Interviewer: The target is Rpo11, a subunit of archaeal DNA-directed RNA polymerase, with this sequence: MEVTYLKDEKNEATIEMDNQTVAEVMRVELLKDGDVKFVAWKKEHPDKKPMLQIRTEGKTVRKALQDAANSLGKELDTIEKNYDKEAKNFK

The starting nanobody, numbered sequentially along its chain, is: QVQLVESGGGLVQAGGSLRLSCAASGSTSGIFRMGWYRQAPGKQRDFLAVINILGVTKYADSVKGRFTISRDNAKNTAYLQMNSLKVEDTAVYYCAAGRLYSGYWDYWGQGTQVTVSS

Co-folded model of the target and the binder:
Amino acid sequence: MEVTYLKDEKNEATIEMDNQTVAEVMRVELLKDGDVKFVAWKKEHPDKKPMLQIRTEGKTVRKALQDAANSLGKELDTIEKNYDKEAKNFK
Amino acid sequence: QVQLVESGGGLVQAGGSLRLSCAASGSTSGIFRMGWYRQAPGKQRDFLAVINILGVTKYADSVKGRFTISRDNAKNTAYLQMNSLKVEDTAVYYCAAGRLYSGYWDYWGQGTQVTVSS
């Protein structure tokens, strides 16, 4: 996952997200990680991209972000495996 | 409530290219993944490609190397670039969208016809 850092410290970072949906998906996934101690996003202006703020203990923010991205990517494996079930549900 | 509208279908000669678009509107903040399926007359709807909000993709083997899925998160729009089209690619093409971990495609478009002539 490639992101723009506004603040980039080992255990605390602020990163720019594409939109609120991406920010919310990442926030929810990061909260599943016990080493993530704070995560929130905010939008400074309605027409600007949201900023995600993250603080960790026990692992780096970069590791936590990678772990979340990997977990989200695995969801596609189950969708591909399930396509026969989806086809059978059509009319 | 989310509505998906496909566009870009039509008639094209074999070997040609076509780009499909799928615009999502409504309560789009929960859309995690978007995908494309197709259905030829008398056949089951076939998976083609999926892309998640992070840009991770997967493709059916039958279209790998010829089709490319992409998305614009700001526009809530997915695209399917179809190259080297064959007569057997003739079908109605459907866009789908799903929420994270729902296990299903929560929303489907109405479909757009793609016809490839020899």

Where does it sit?

Designer: Against a largely helical face of the target, including Thr21 to Glu29 and Ala69 to Phe90. All three CDR loops and part of the framework take part. Every structure and outcome here comes from computation, with nothing measured in an experiment.

Interviewer: The first candidate combines S29Y, R33Y and Y101I. What do the original residues touch?

Designer: In CDR1, Ser29 hydrogen-bonds through its backbone to the target's Thr21, while Arg33 forms a salt bridge with Glu75 and lies against Leu76 and Ile79. In CDR3, Tyr101 hydrogen-bonds to the target's Glu29 and Glu75.

By the model, this candidate is more likely to bind, so it becomes the baseline, the best design so far. Tyr29 rests on the target's Gln20 and Thr21, and the binder's Gly30 takes over the backbone bond to Thr21. Tyr33 keeps the packing of Arg33 and hydrogen-bonds to the backbone of Glu75. Ile101 finds no lasting contact. Aromatic packing may help, but no single mutation can be credited.

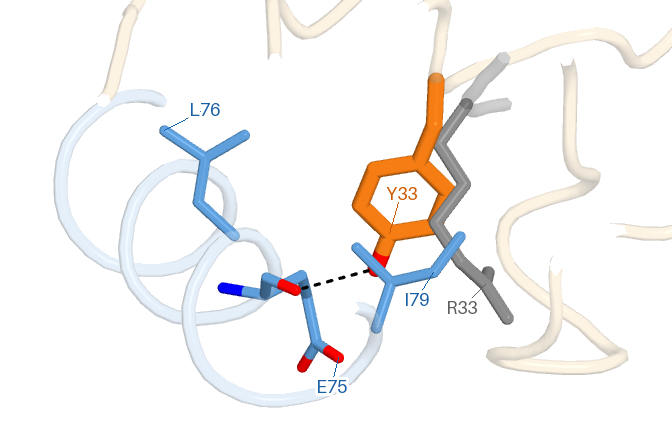
R33Y beside the target's Glu75, Leu76 and Ile79, with the old side chain gray, the new one orange and target residues blue. Here and below, any dashes link polar atoms that lie close in one sampled model; the text follows the consensus of the predictions, so the two can differ.

Interviewer: What about G30S, F32V and I53Y together?

Designer: Gly30 has that bond to Thr21. Phe32 sits on the target's Val25 and Leu72, and Ile53, in CDR2, on Thr21 and Val22. The model finds this candidate far less likely to bind and cannot place it reliably. Shrinking one hydrophobic side chain while enlarging another may spoil the fit, though any of the three mutations could be responsible.

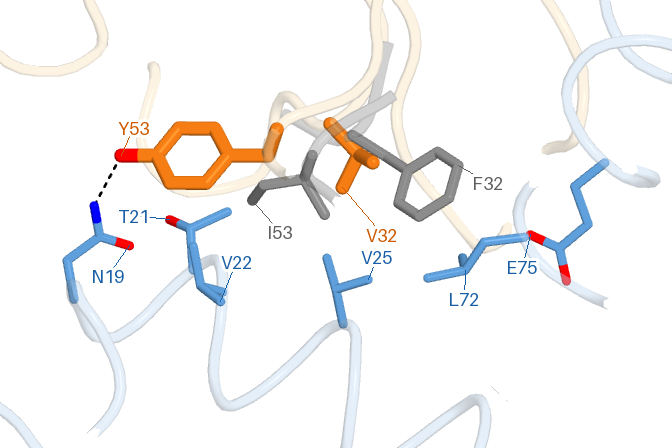
I53Y and F32V near the target's Thr21, Val22, Val25 and Leu72.

Interviewer: And K58G, in CDR2?

Designer: Lys58 forms salt bridges with the target's Asp77 and Glu80. With glycine there, predicted binding is far less likely, and no dependable pose emerges. The acidic patch presumably needs its positive partner, and glycine may also loosen the binder's backbone.

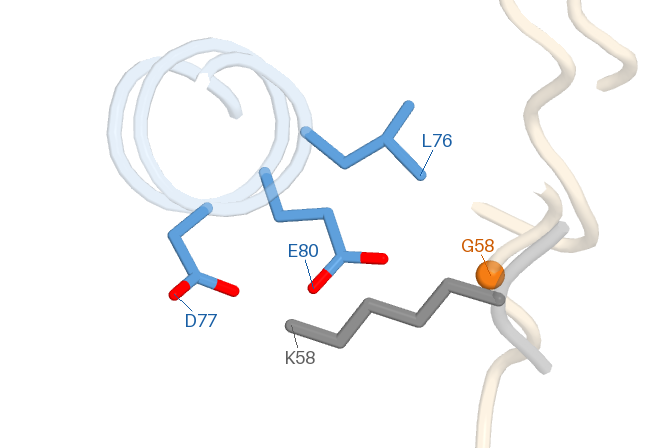
K58G alongside the target's Leu76, Asp77 and Glu80.

Interviewer: What does I101R do?

Designer: It replaces an isoleucine that has no steady hold on the target. The candidate is less likely to bind, by the model, and is set aside. Arg101 does form salt bridges with the target's Glu29 and Glu75, but it also approaches the positive Lys32. Elsewhere, the binder's Tyr33 gains a hydrogen bond to Glu75, while Leu54, Asn73 and Leu100 lose packing on Met1, Asp18 and Glu75, respectively. Those losses and the nearby like charge may outweigh the gains in this pose.

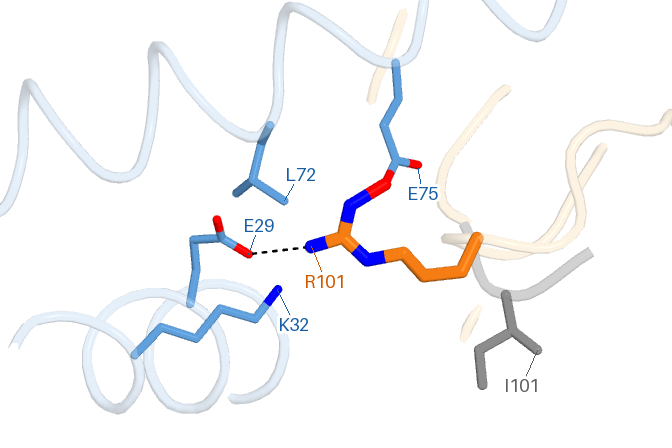
I101R among the target's Glu29, Lys32, Leu72 and Glu75.

Interviewer: How does Y33A fare?

Designer: Tyr33 covers the target's Glu75, Leu76 and Ile79 and bonds to the backbone of Glu75. Alanine leaves the design less likely to bind in the prediction. It only grazes Leu76 and Ile79. The binder's Phe32 picks up Glu75 and Asn52 picks up Leu76, but that apparently does not replace the ring.

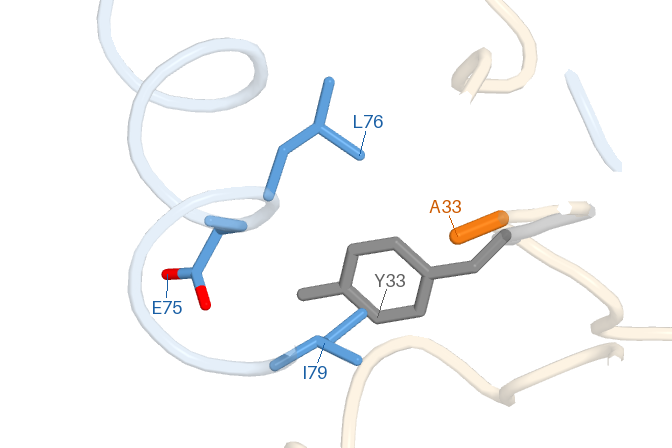
Y33A facing the target's Glu75, Leu76 and Ile79.

Interviewer: And G30Y?

Designer: Gly30 meets the target's Thr21 through its backbone. The model rates the tyrosine version less likely to bind and gives it no trustworthy placement. There may be little room for a ring, or the loop may need a shape that glycine adopts more easily.

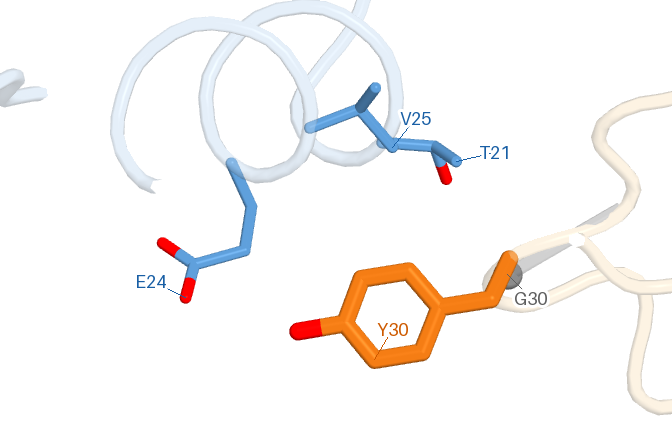
G30Y near the target's Thr21, Glu24 and Val25.

Interviewer: Next door, what happens with Y29K?

Designer: Tyr29 lies against the target's Gln20 and Thr21. Binding becomes less likely by the model, and the pose is uncertain. A flexible, charged lysine may cover that surface less well than a flat ring.

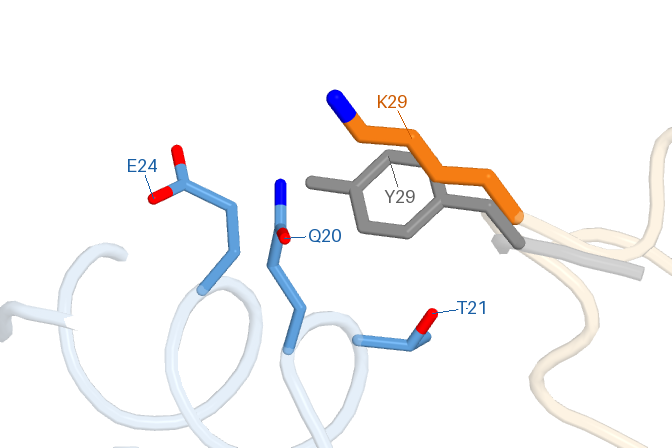
Y29K beside the target's Gln20, Thr21 and Glu24.

Interviewer: What about N52P, in CDR2?

Designer: Asn52 only brushes the target's Leu72, Gly73 and Leu76. The proline candidate is far less likely to bind, according to the model, with no reliable pose. Such light contacts don't explain that. Proline restricts the backbone and lacks an amide hydrogen, so it may distort the loop carrying the binder's Ile53 and Leu54.

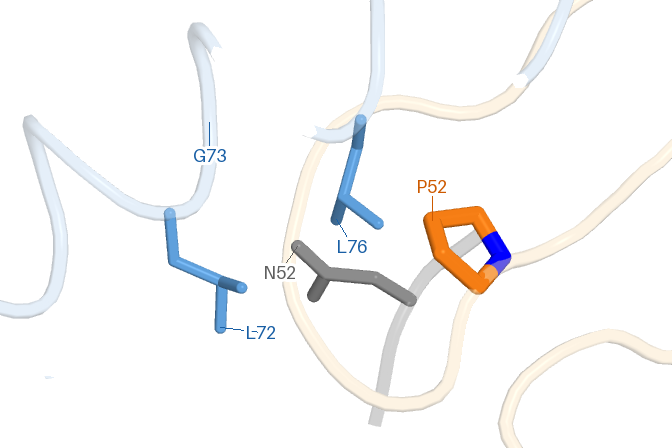
N52P opposite the target's Leu72, Gly73 and Leu76.

Interviewer: How does Y104E compare with the baseline?

Designer: Tyr104, in CDR3, leans on the target's Asn82 and Glu86. Glutamate makes the design far less likely to bind in the model, which settles on no convincing arrangement. Plausibly the ring's packing is lost and the new negative charge repels Glu86.

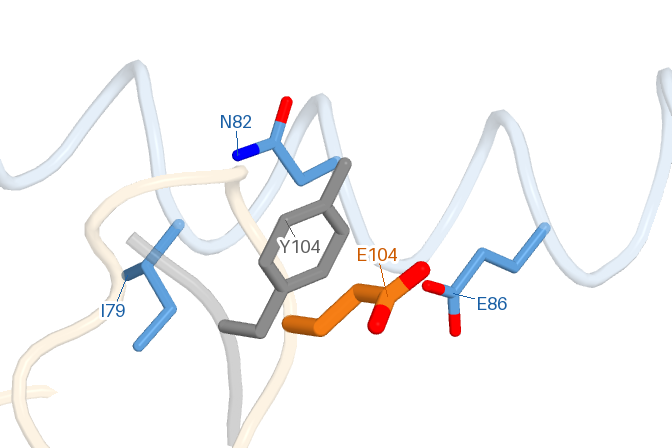
Y104E, laid onto the earlier design's pose, near the target's Ile79, Asn82 and Glu86.

Interviewer: And its neighbor, W105I?

Designer: Trp105 rests on the target's Ile79 and Tyr83. This candidate is predicted to be less likely to bind, and its position on the target is unresolved. Isoleucine is hydrophobic too, but probably too small to cover what the indole does.

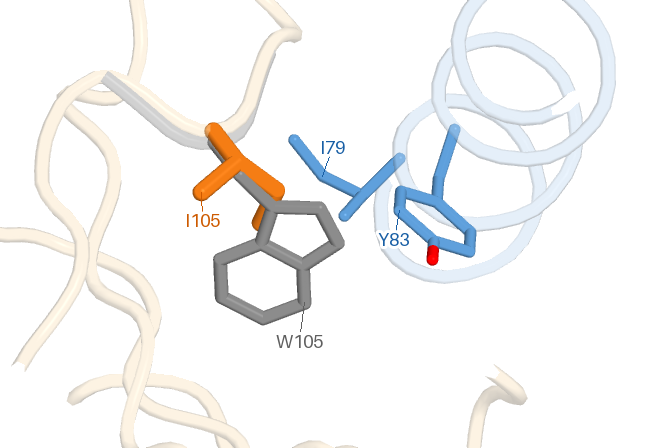
W105I beside the target's Ile79 and Tyr83.

Interviewer: What does the model make of Y33W?

Designer: The baseline still has Tyr33 over the target's Glu75, Leu76 and Ile79, bonded to the Glu75 backbone. With tryptophan, it is far less likely to bind by the model, and no firm pose results. Taken with alanine, this suggests a space of limited size, which a methyl group underfills and an indole crowds. Both also lack tyrosine's hydroxyl.

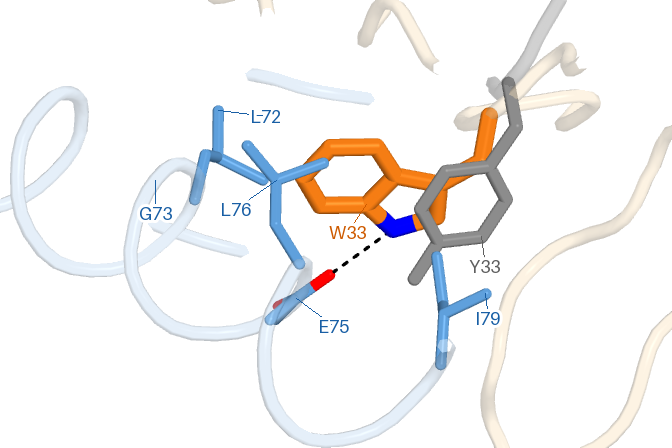
Y33W near the target's Leu72, Gly73, Glu75, Leu76 and Ile79.

Interviewer: And G30F?

Designer: Again the starting point is Gly30 and its backbone bond to the target's Thr21. Phenylalanine is less likely to bind, by the model, and cannot be placed with confidence. Since tyrosine behaves similarly, bulk or the loss of glycine's flexibility seems a likelier cause than the hydroxyl.

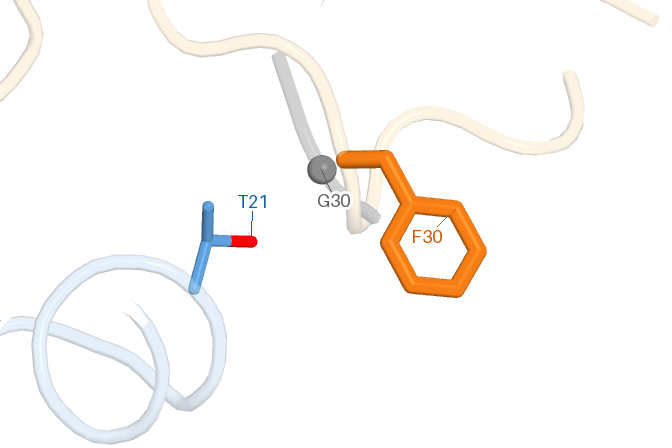
G30F next to the target's Thr21.

Interviewer: What happens with V56Q, in CDR2?

Designer: Val56 sits against the target's Gly73 and Leu76. The model judges this candidate more likely to bind, and it becomes the baseline. Gln56 hydrogen-bonds to the backbone of Ala69 and Gly73. Glycine leaves a helix backbone exposed, which probably suits a longer side chain ending in an amide.

Other contacts shift too. The binder's Arg45, Val50 and Lys58 gain packing on Phe90, Ile79 and Leu76, respectively, while Tyr33 loses its bond to the Glu75 backbone and Asn73 lets go of Asp18.

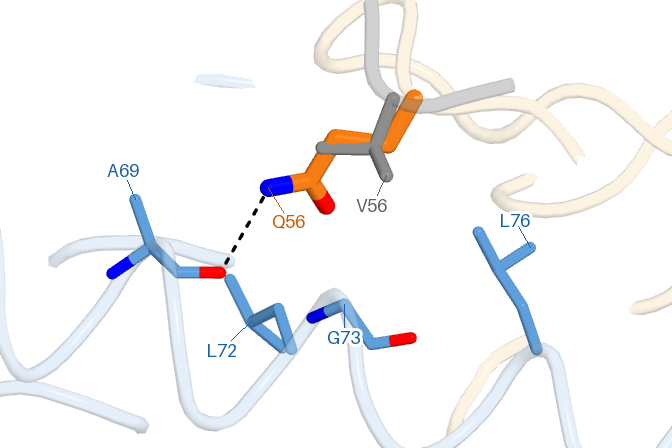
V56Q alongside the target's Ala69, Leu72, Gly73 and Leu76.

Interviewer: How does I101R fare on this baseline?

Designer: Ile101 still makes no consistent contact. This time the candidate is far more likely to bind, by the model, and is carried forward. Arg101 again pairs with the target's Glu29 and Glu75, and is again close to Lys32. Now, however, its backbone and that of Ser102 hydrogen-bond to the target's Tyr83. The binder's Leu100 also gains packing on Glu75, and Lys58 on Glu80.

The only sequence difference from the earlier arginine candidate is Gln56. It may seat the binder so that CDR3 can reach both the glutamates and Tyr83. Salt bridges alone cannot explain the reversal, since both candidates have them.

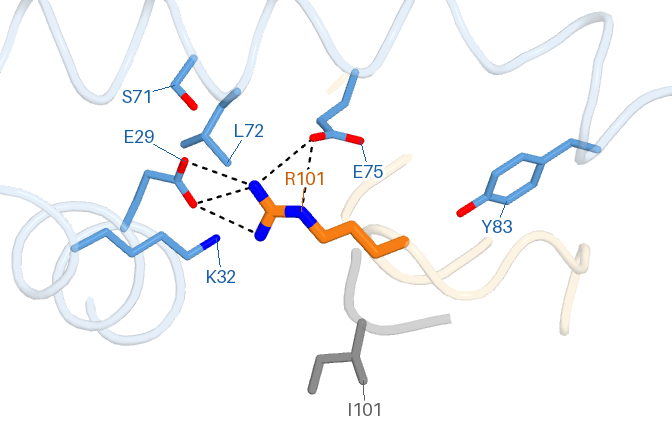
I101R with the target's Glu29, Lys32, Glu75 and Tyr83.

Interviewer: What about Y104N?

Designer: In this baseline, Tyr104 lies against the target's Glu86. With asparagine, the design is less likely to bind in the prediction. Asn104 still touches Glu86, so the contacts don't explain the drop. Both asparagine and glutamate remove the ring, which may supply surface or support the loop.

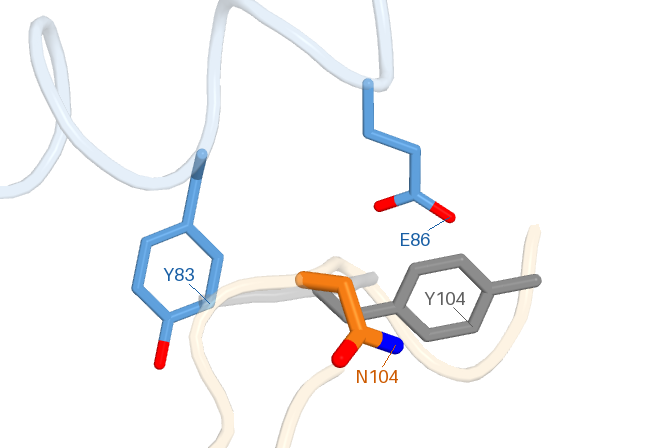
Y104N near the target's Tyr83 and Glu86.

Interviewer: And R101Q?

Designer: Arg101 has its salt bridges to the target's Glu29 and Glu75, its backbone bond to Tyr83, and Lys32 nearby. The model makes the glutamine candidate less likely to bind. Gln101 keeps the Tyr83 bond, and packs against and hydrogen-bonds to Glu75, but the salt bridges are gone. With Gln56 present, the positive charge seems worth the proximity of Lys32.

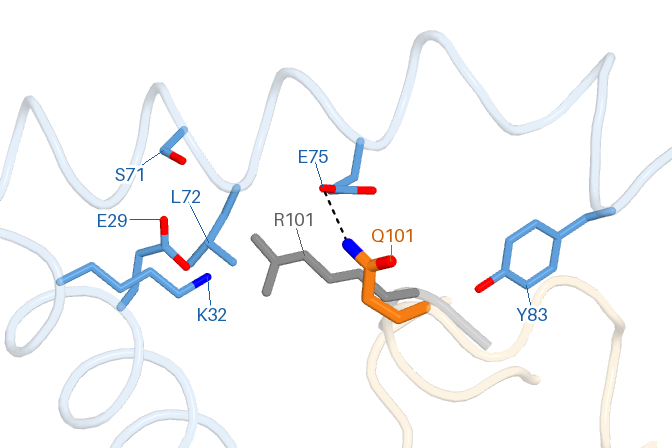
R101Q among the target's Glu29, Lys32, Glu75 and Tyr83.

Interviewer: Which design comes out best overall?

Designer: The one with S29Y, R33Y, V56Q and Y101R relative to the start. By the model, it is far more likely to bind than the starting nanobody, and its interface is predicted with confidence. Its sequence is: QVQLVESGGGLVQAGGSLRLSCAASGSTYGIFYMGWYRQAPGKQRDFLAVINILGQTKYADSVKGRFTISRDNAKNTAYLQMNSLKVEDTAVYYCAAGRLRSGYWDYWGQGTQVTVSS

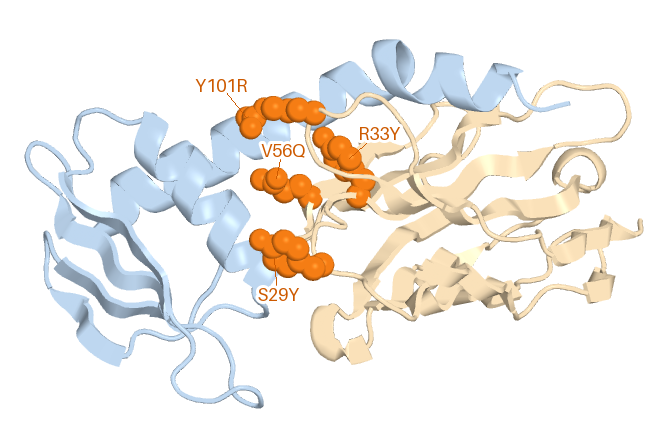
The whole final complex, with the target pale blue, the binder pale orange and side chains that differ from the start as orange spheres.

Interviewer: So what does this target want from a binder?

Designer: The predictions favor hydrophobic cover for the target's Val22, Val25, Leu72, Leu76 and Ile79, supplied by the binder's Phe32, Tyr33, Val50, Ile53 and Leu54. They favor aromatic rings at binder positions 29, 104 and 105, tyrosine's size at 33, and glycine at 30. Framework residues, including Tyr37, Phe47 and Trp108, extend the contact along the helix toward the target's Phe90, though no candidate varies them.

On the polar side, they favor Lys58 facing the target's Glu80, Gln56 reaching the exposed helix backbone, and the CDR3 backbone bonding to Tyr83. Arg101 between the target's Glu29 and Glu75 is favored only alongside Gln56, so a mutation rejected once can merit another look after the baseline changes.

They disfavor rings at binder position 30, alanine or tryptophan at 33, proline at 52, a negative charge facing the target's Glu86, and stripping the positive charge from Lys58 or Arg101.